# Designing a nanobody against a Desulfobacteraceae lysozyme

The target is a lysozyme from Desulfobacteraceae.

Target sequence: MSRDKDFHKKLTDQLTTHEGLRLKPYRCPAGKLTIGIGRNLEDKGITDKEAVMLLENDIQECIEDLETVFQGFDLLPEAVQLVLVDMRFNLGPGRFRQFKKMIAAVKDQDFGRAGAEMKDSRWYGQVGRRAETLVNMMSNA

Starting nanobody, numbered sequentially along its chain: EVQLVESGGGLVQAGESLRLSCAASGSIADAKVAGWYRQPPGKQREGVAAIYKSGSIAYAESVKGRFAISKANAKNTVYLQMNSLRPEDTAVYYCKVRRRSRSYWGQGTQVTVSS

Computed backbone of the complex, before any changes:
Amino acid sequence: MSRDKDFHKKLTDQLTTHEGLRLKPYRCPAGKLTIGIGRNLEDKGITDKEAVMLLENDIQECIEDLETVFQGFDLLPEAVQLVLVDMRFNLGPGRFRQFKKMIAAVKDQDFGRAGAEMKDSRWYGQVGRRAETLVNMMSNA
Amino acid sequence: EVQLVESGGGLVQAGESLRLSCAASGSIADAKVAGWYRQPPGKQREGVAAIYKSGSIAYAESVKGRFAISKANAKNTVYLQMNSLRPEDTAVYYCKVRRRSRSYWGQGTQVTVSS
Repeated sequence: MSRDKDFHKKLTDQLTTHEGLRLKPYRCPAGKLTIGIGRNLEDKGITDKEAVMLLENDIQECIEDLETVFQGFDLLPEAVQLVLVDMRFNLGPGRFRQFKKMIAAVKDQDFGRAGAEMKDSRWYGQVGRRAETLVNMMSNA
Repeated sequence: EVQLVESGGGLVQAGESLRLSCAASGSIADAKVAGWYRQPPGKQREGVAAIYKSGSIAYAESVKGRFAISKANAKNTVYLQMNSLRPEDTAVYYCKVRRRSRSYWGQGTQVTVSS
């Protein structure tokens, strides 16, 4: 109840003060790769639940970015949404926006042309089977 | 966590109007988008209209100028005003709410437009 919340808050503040908050990996004094509030990545890593939480946050970031690129992103066919999120996740915001002809084709709801533009890219040759899967999903939408 | 219940469907004649409502069992204020989708007989479910938390609205080309989406956050309700209905609008209409990356769907309400 309130006592548990008070204890947890005091401990959180105390550990944050002692360990610090680092959002990028760093080496602790013992030479271990560390992140966040004293999380030892080399020995402890992350748990399955934490990995899923990170992915959920990263997917949300991708979707929110895609909403700025495509008006009505949520109205696109599901297969198209899956392709666009996968690509944005893979490429990051800058490289994703370089696919101007593909983006224009999706805005025109011409998913066959979008798939062709994905195939006509250096990314297609670099990513292999993943890119083939995404092109097929887009083209058959 | 969020339950959605559609209402307002029914049988109407071409050219008539219907208003669909989607009542949420909990708050939709933190939802990123609320929308309407439809599944015509023998076809895949398709997007109809979406209203974003920002207030941005999008429509499928086939319904632009005839349908209007709106929401009332105080009532936890999303609406779809359907005017100038056509037989092609016959479908089961579903409400959807997306919070972060997770989506919640209603059970659907049947809209049938006779000629």

All structures and binding effects described here are computed rather than measured.

## The CDR2 edge beside target Q71

The starting nanobody is the first baseline. Its S56, in CDR2, makes no lasting contact with the target. If S56T is the only change, does binding stay the same?

Prediction: Yes, about the same. Threonine's extra methyl group brings only a grazing contact with target Q71, probably too little to matter. The baseline keeps S56.

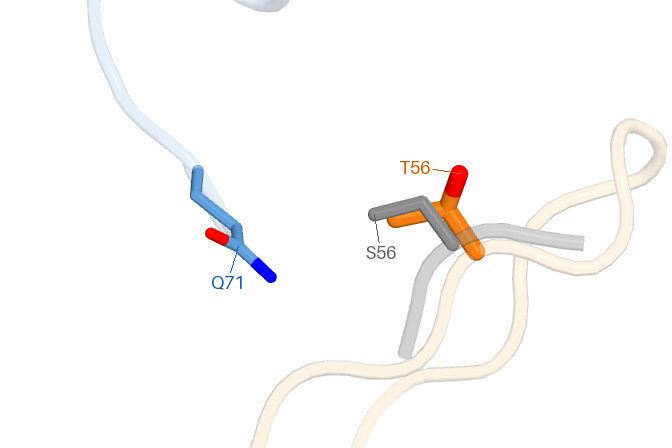
S56T beside target Q71, with the old side chain in gray, the new one in orange and the target residue in blue. Throughout, dashed lines are the polar contacts of just the one model drawn; the text follows the consensus of the predictions, so the two can differ.

Binder D30, in CDR1, also has no regular partner on the target. Does D30S+S56T reduce affinity?

Prediction: No, affinity seems steady. S30 stays out of contact. T56 now rests against target Q71, but binder I57 loses its backbone hydrogen bond to that residue, so one contact may simply replace another. Neither mutation is kept.

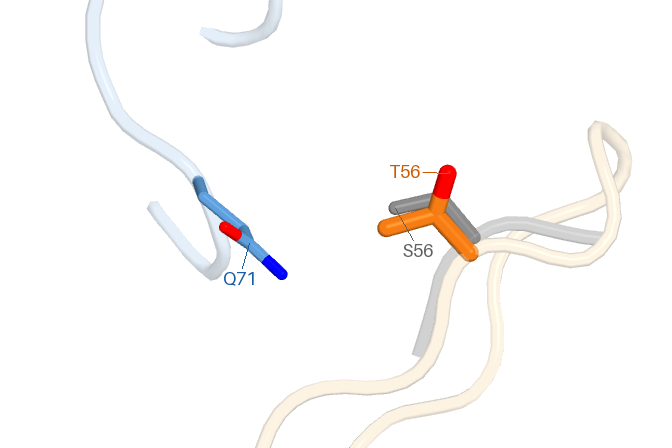
S56T in the D30S+S56T design, with target Q71.

## Around target E64, E67, Q71 and D74

Binder V33, in CDR1, lies against target D74, while R98, in CDR3, forms salt bridges with target E67 and D74. Is V33L+R98L a stronger or weaker binder than the baseline?

Prediction: Much weaker. The nanobody can no longer be placed on the target with confidence. Leucine cannot balance two negative charges as arginine does, and a larger residue at 33 might crowd D74, but this design cannot separate the two effects. Both mutations are dropped.

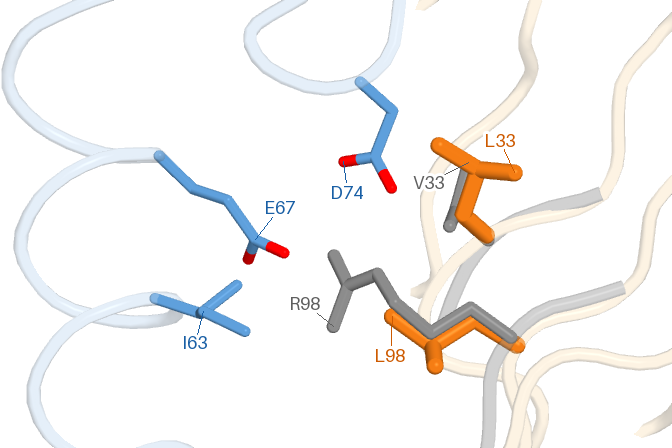
V33L+R98L overlaid on the baseline's pose, with target I63, E67 and D74.

Binder K32, in CDR1, forms a salt bridge with E64 on a target helix. What affinity change is expected for K32N?

Prediction: An increase. N32 only brushes target Q60 and E64, so the contacts alone do not explain the gain. Perhaps the salt bridge does not repay the cost of immobilizing a long lysine and stripping water from its charge. K32N joins the baseline.

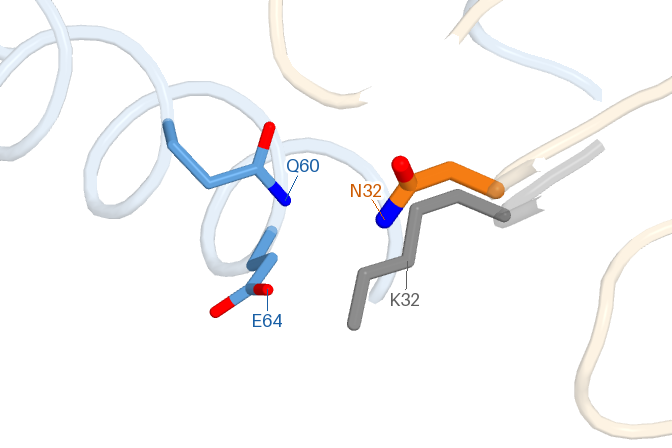
K32N with target Q60 and E64.

Binder I57, in CDR2, hydrogen bonds to target Q71 through its backbone. If I57L is the only difference from the new baseline, does binding stay the same?

Prediction: Yes, essentially. L57 makes the same hydrogen bond, as might be expected of a contact that does not use the side chain. The baseline is unchanged.

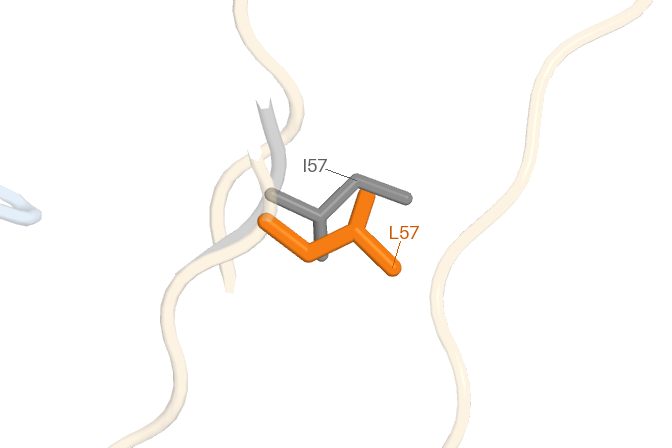
I57L, with no target residue near enough to be drawn.

Binder N32 touches target Q60 and E64 only lightly. Does N32G reduce affinity?

Prediction: Yes, affinity seems to decrease. Glycine holds no lasting contact with the target, and its flexible backbone may loosen CDR1. Since asparagine does better than both lysine and glycine, a short, neutral polar side chain appears to suit this spot. N32 stays.

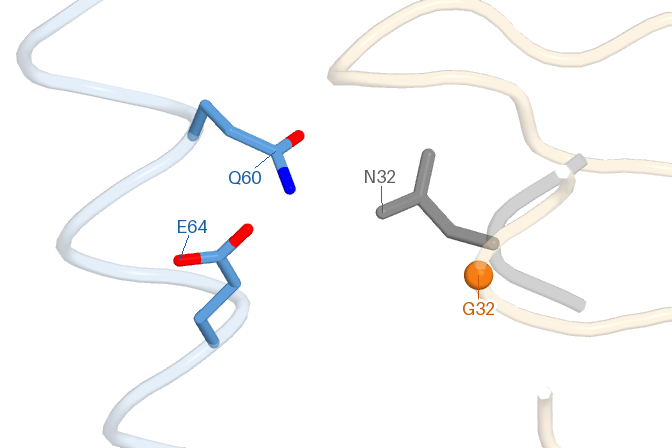
N32G with target Q60 and E64.

## The CDR3 arginines and the CDR2 tyrosine

Binder R100 hydrogen bonds to target N57 and lies against Q60, which binder N32 also grazes along with E64. Is N32Q+R100T stronger or weaker than the baseline?

Prediction: Far weaker. T100 still meets Q60 but makes no hydrogen bond to N57, and Q32 brushes only Q60. Threonine is probably too short to stand in for arginine, though the longer amide at 32 may share the blame. Neither mutation is carried forward.

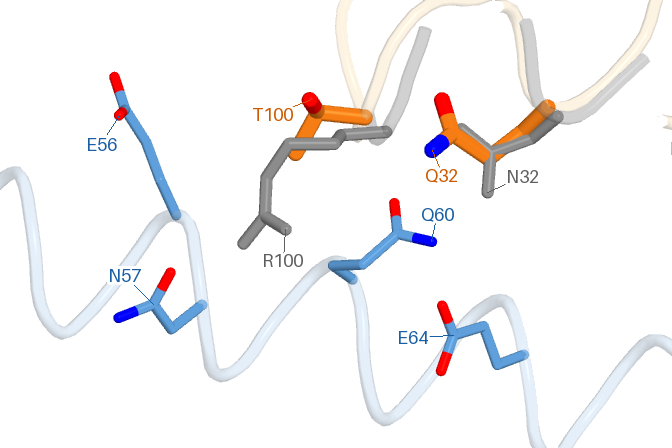
N32Q+R100T with target E56, N57, Q60 and E64.

Binder R98 pairs with target E67 and D74, and binder R100 engages target N57 and Q60. What affinity change is expected for R98Y+R100D?

Prediction: A large decrease. No dependable model of the complex emerges. The design removes two positive charges and adds a negative one opposite an acidic surface, which plausibly replaces attraction with repulsion. The baseline keeps both arginines.

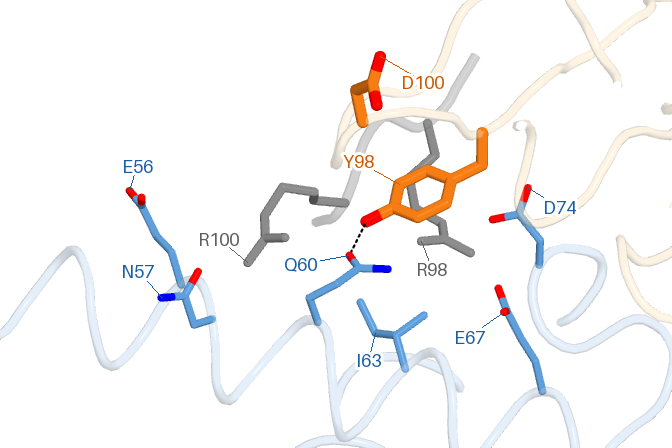
R98Y+R100D with target E56, N57, Q60, I63, E67 and D74.

R98N puts a small, neutral amide in place of the binder arginine that bridges target E67 and D74. With this as the only difference, does binding stay the same?

Prediction: No, it falls sharply. The nanobody's placement again becomes uncertain, and this time a single mutation is responsible. Polarity alone seems insufficient: the position likely needs both reach and positive charge to serve two carboxylates. R98 is retained.

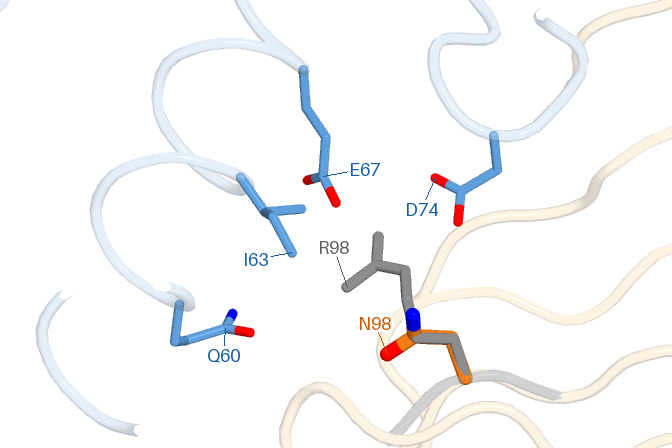
R98N overlaid on the baseline's pose, with target Q60, I63, E67 and D74.

Binder Y52, in CDR2, nestles against target E67, G72 and D74. It also hydrogen bonds to the backbone of F73 and D74 and to the D74 side chain. Does Y52H reduce affinity?

Prediction: Yes, affinity seems to drop. H52 makes a hydrogen bond to E67 but gives up the contacts with G72, F73 and D74. Histidine is aromatic and polar too, yet its smaller ring probably cannot reach where the tyrosine hydroxyl does. Y52 stays.

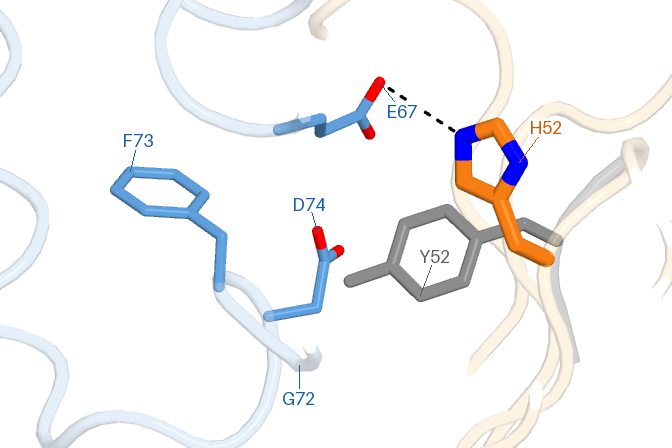
Y52H with target E67, G72, F73 and D74.

Binder R102, in CDR3, forms a salt bridge with target E56 in the baseline, and binder I57 has its backbone bond to target Q71. Is I57L+R102I a stronger or weaker binder?

Prediction: Neither, it is about on par with the baseline. L57 preserves the backbone bond, while I102 loses touch with the target. The E56 salt bridge therefore appears to be worth little, unlike those made by R98. The pair is not adopted.

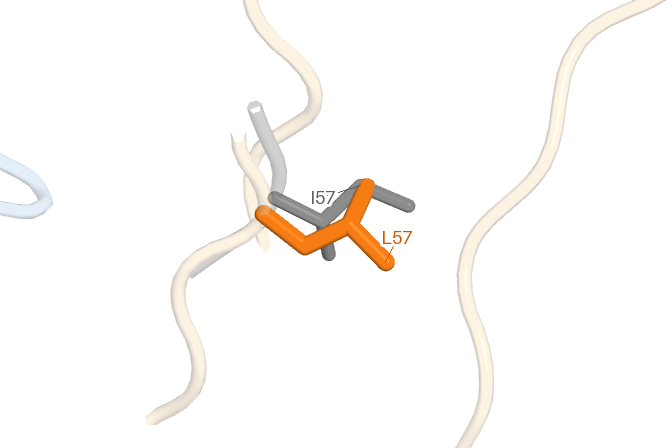
I57L in the I57L+R102I design, with no target residue close enough to show.

Binder R100 contacts target N57 and Q60, next to the salt bridge between binder R102 and target E56. What affinity change is expected for R100P+R102K?

Prediction: A steep decrease. P100 rests on Q60 without bonding to N57, and K102 has no stable partner. Farther away, binder Y37 loses its contact with target L75, and binder I57 its bond to target Q71. Proline may reshape CDR3 and shift the whole nanobody. It is the likelier cause, since position 102 tolerates isoleucine, but it is not tested alone. The baseline stands.

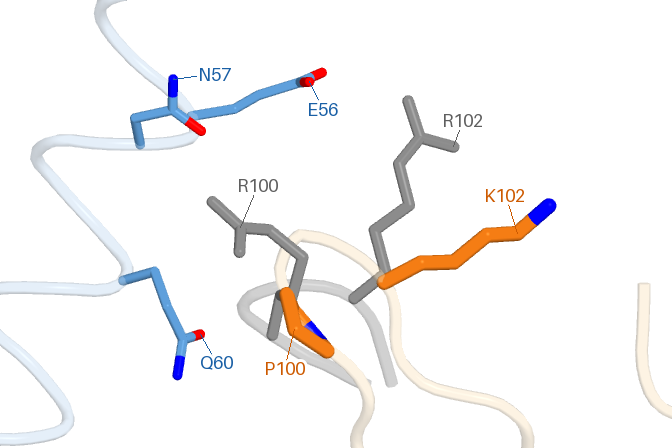
R100P+R102K with target E56, N57 and Q60.

Binder Y52 holds target E67 and the stretch from G72 to D74, while binder R100 holds target N57 and Q60. If Y52M+R100A is the only change, does binding stay the same?

Prediction: No, it decreases greatly. M52 merely skims Q71 and G72, and A100 touches Q60 but not N57. Binder R98 gains some packing against D74. Losing side-chain hydrogen bonds at both sites is a likely cause, though each mutation's share is unknown. Both are discarded.

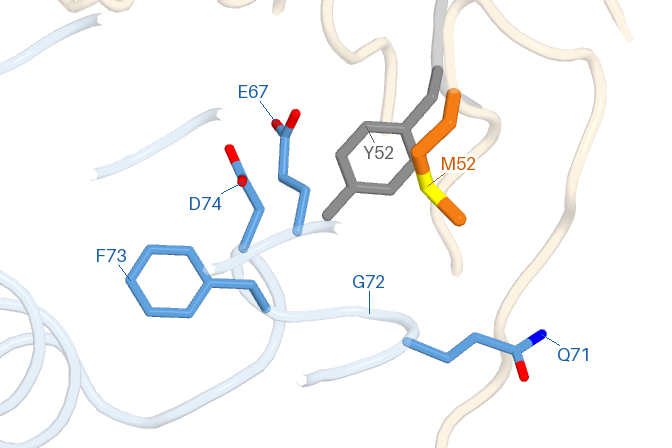
Y52M in the Y52M+R100A design, with target E67, Q71, G72, F73 and D74.

## CDR3 along the target helix and CDR2 at the loop

Binder S101, in CDR3, sits against I59 on the target helix, and binder I57 bonds to target Q71 through its backbone. Does I57L+S101I reduce affinity?

Prediction: No, affinity seems to increase. I101 spreads across target E56, I59 and Q60, while L57 keeps the backbone bond. Because I57L alone makes little difference to this same baseline, S101I probably supplies the gain. Its larger, nonpolar side chain can cover I59 and the carbon stems of the neighboring polar residues. Both mutations join K32N in the baseline.

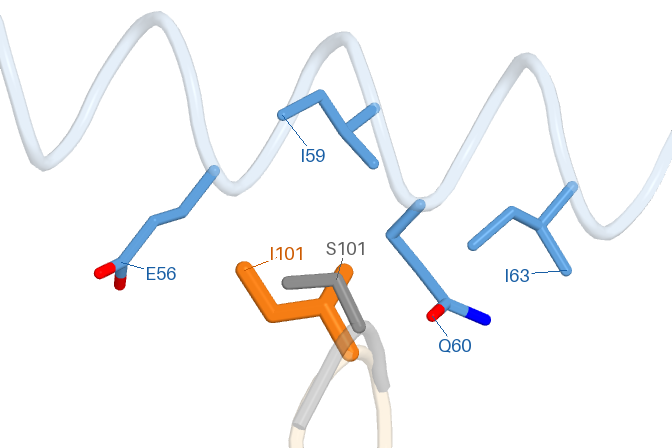
S101I in the I57L+S101I design, with target E56, I59, Q60 and I63.

Neither binder S56 in CDR2 nor S103 in CDR3 contacts the target consistently. Is S56T+S103G stronger or weaker than the updated baseline?

Prediction: Neither, the two are about level. T56 leans on target Q71, once more without evident benefit, and G103 remains out of contact. Both serines stay.

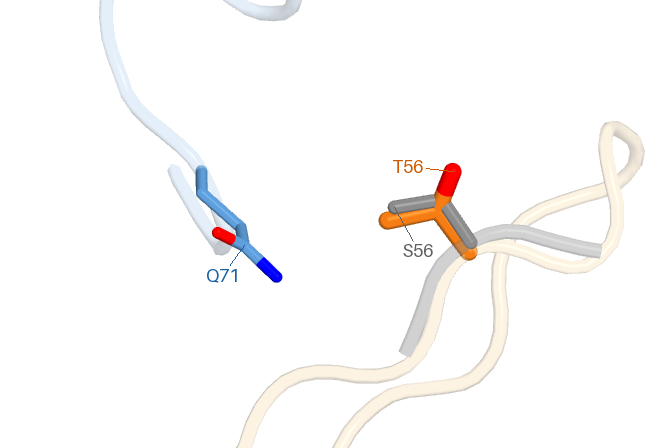
S56T in the S56T+S103G design, with target Q71.

S103G by itself removes a binder side chain that has no regular target partner. What affinity change is expected?

Prediction: None to speak of. G103 finds no partner either, and the loop seems to tolerate the added flexibility. The mutation is not kept.

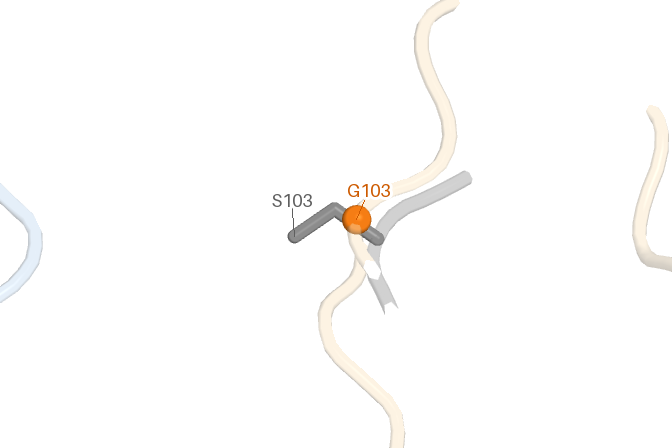
S103G, with no target residue within drawing distance.

Binder L57 makes the backbone bond to target Q71, and binder R98 bridges target E67 and D74. If L57F+R98P is the only difference from the baseline, does binding stay the same?

Prediction: No, it drops a long way. The complex has no reliable modelled arrangement. Proline removes the charge and constrains the backbone, and the result matches every other design that replaces R98, although a contribution from the bulky F57 cannot be excluded. Neither mutation is adopted.

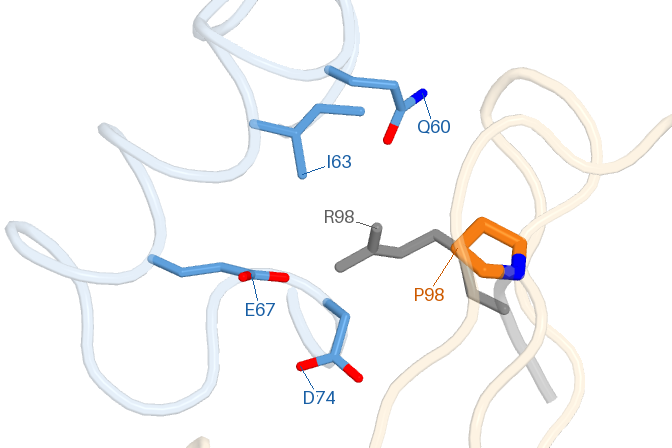
R98P in the L57F+R98P design, with target Q60, I63, E67 and D74.

## What this lysozyme surface wants

The best design overall is K32N+I57L+S101I. It is predicted to bind far better than the starting nanobody, and its interface is modelled with confidence.

Final sequence: EVQLVESGGGLVQAGESLRLSCAASGSIADANVAGWYRQPPGKQREGVAAIYKSGSLAYAESVKGRFAISKANAKNTVYLQMNSLRPEDTAVYYCKVRRRIRSYWGQGTQVTVSS

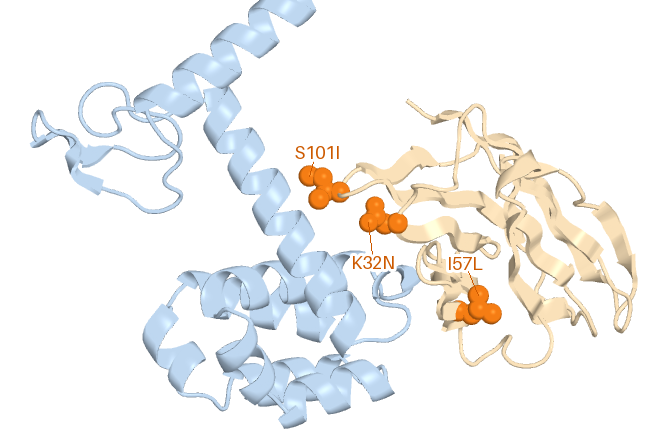
The whole final complex, with the target in pale blue, the binder in pale orange and the side chains that differ from the start as orange spheres.

The predictions favor a binder anchored around target E67 and D74. Binder R98 offers a long, positive side chain to both, and Y52 supplies a ring for packing and a hydroxyl for hydrogen bonding. In the final model, binder V33, Y37, A50 and K96 add contacts with target D74 or L75, though their individual worth is untested.

Along the target helix, the predictions favor a nonpolar isoleucine at binder position 101 to cover target I59, and asparagine over lysine or glycine at 32. They also favor keeping R100, which reaches target N57: every design that replaces it fares much worse, although each carries a second mutation.

Binder positions 30, 56, 57, 102 and 103 each accept a substitution with little predicted effect. The changes to avoid are replacing R98 or R100, trading Y52 for a side chain that loses its hydrogen bonds, and stripping position 32 down to glycine. Even on this acidic surface, each salt bridge needs judging separately: in the predictions, those of R98 look essential, that of R102 looks dispensable, and K32 is better replaced by asparagine.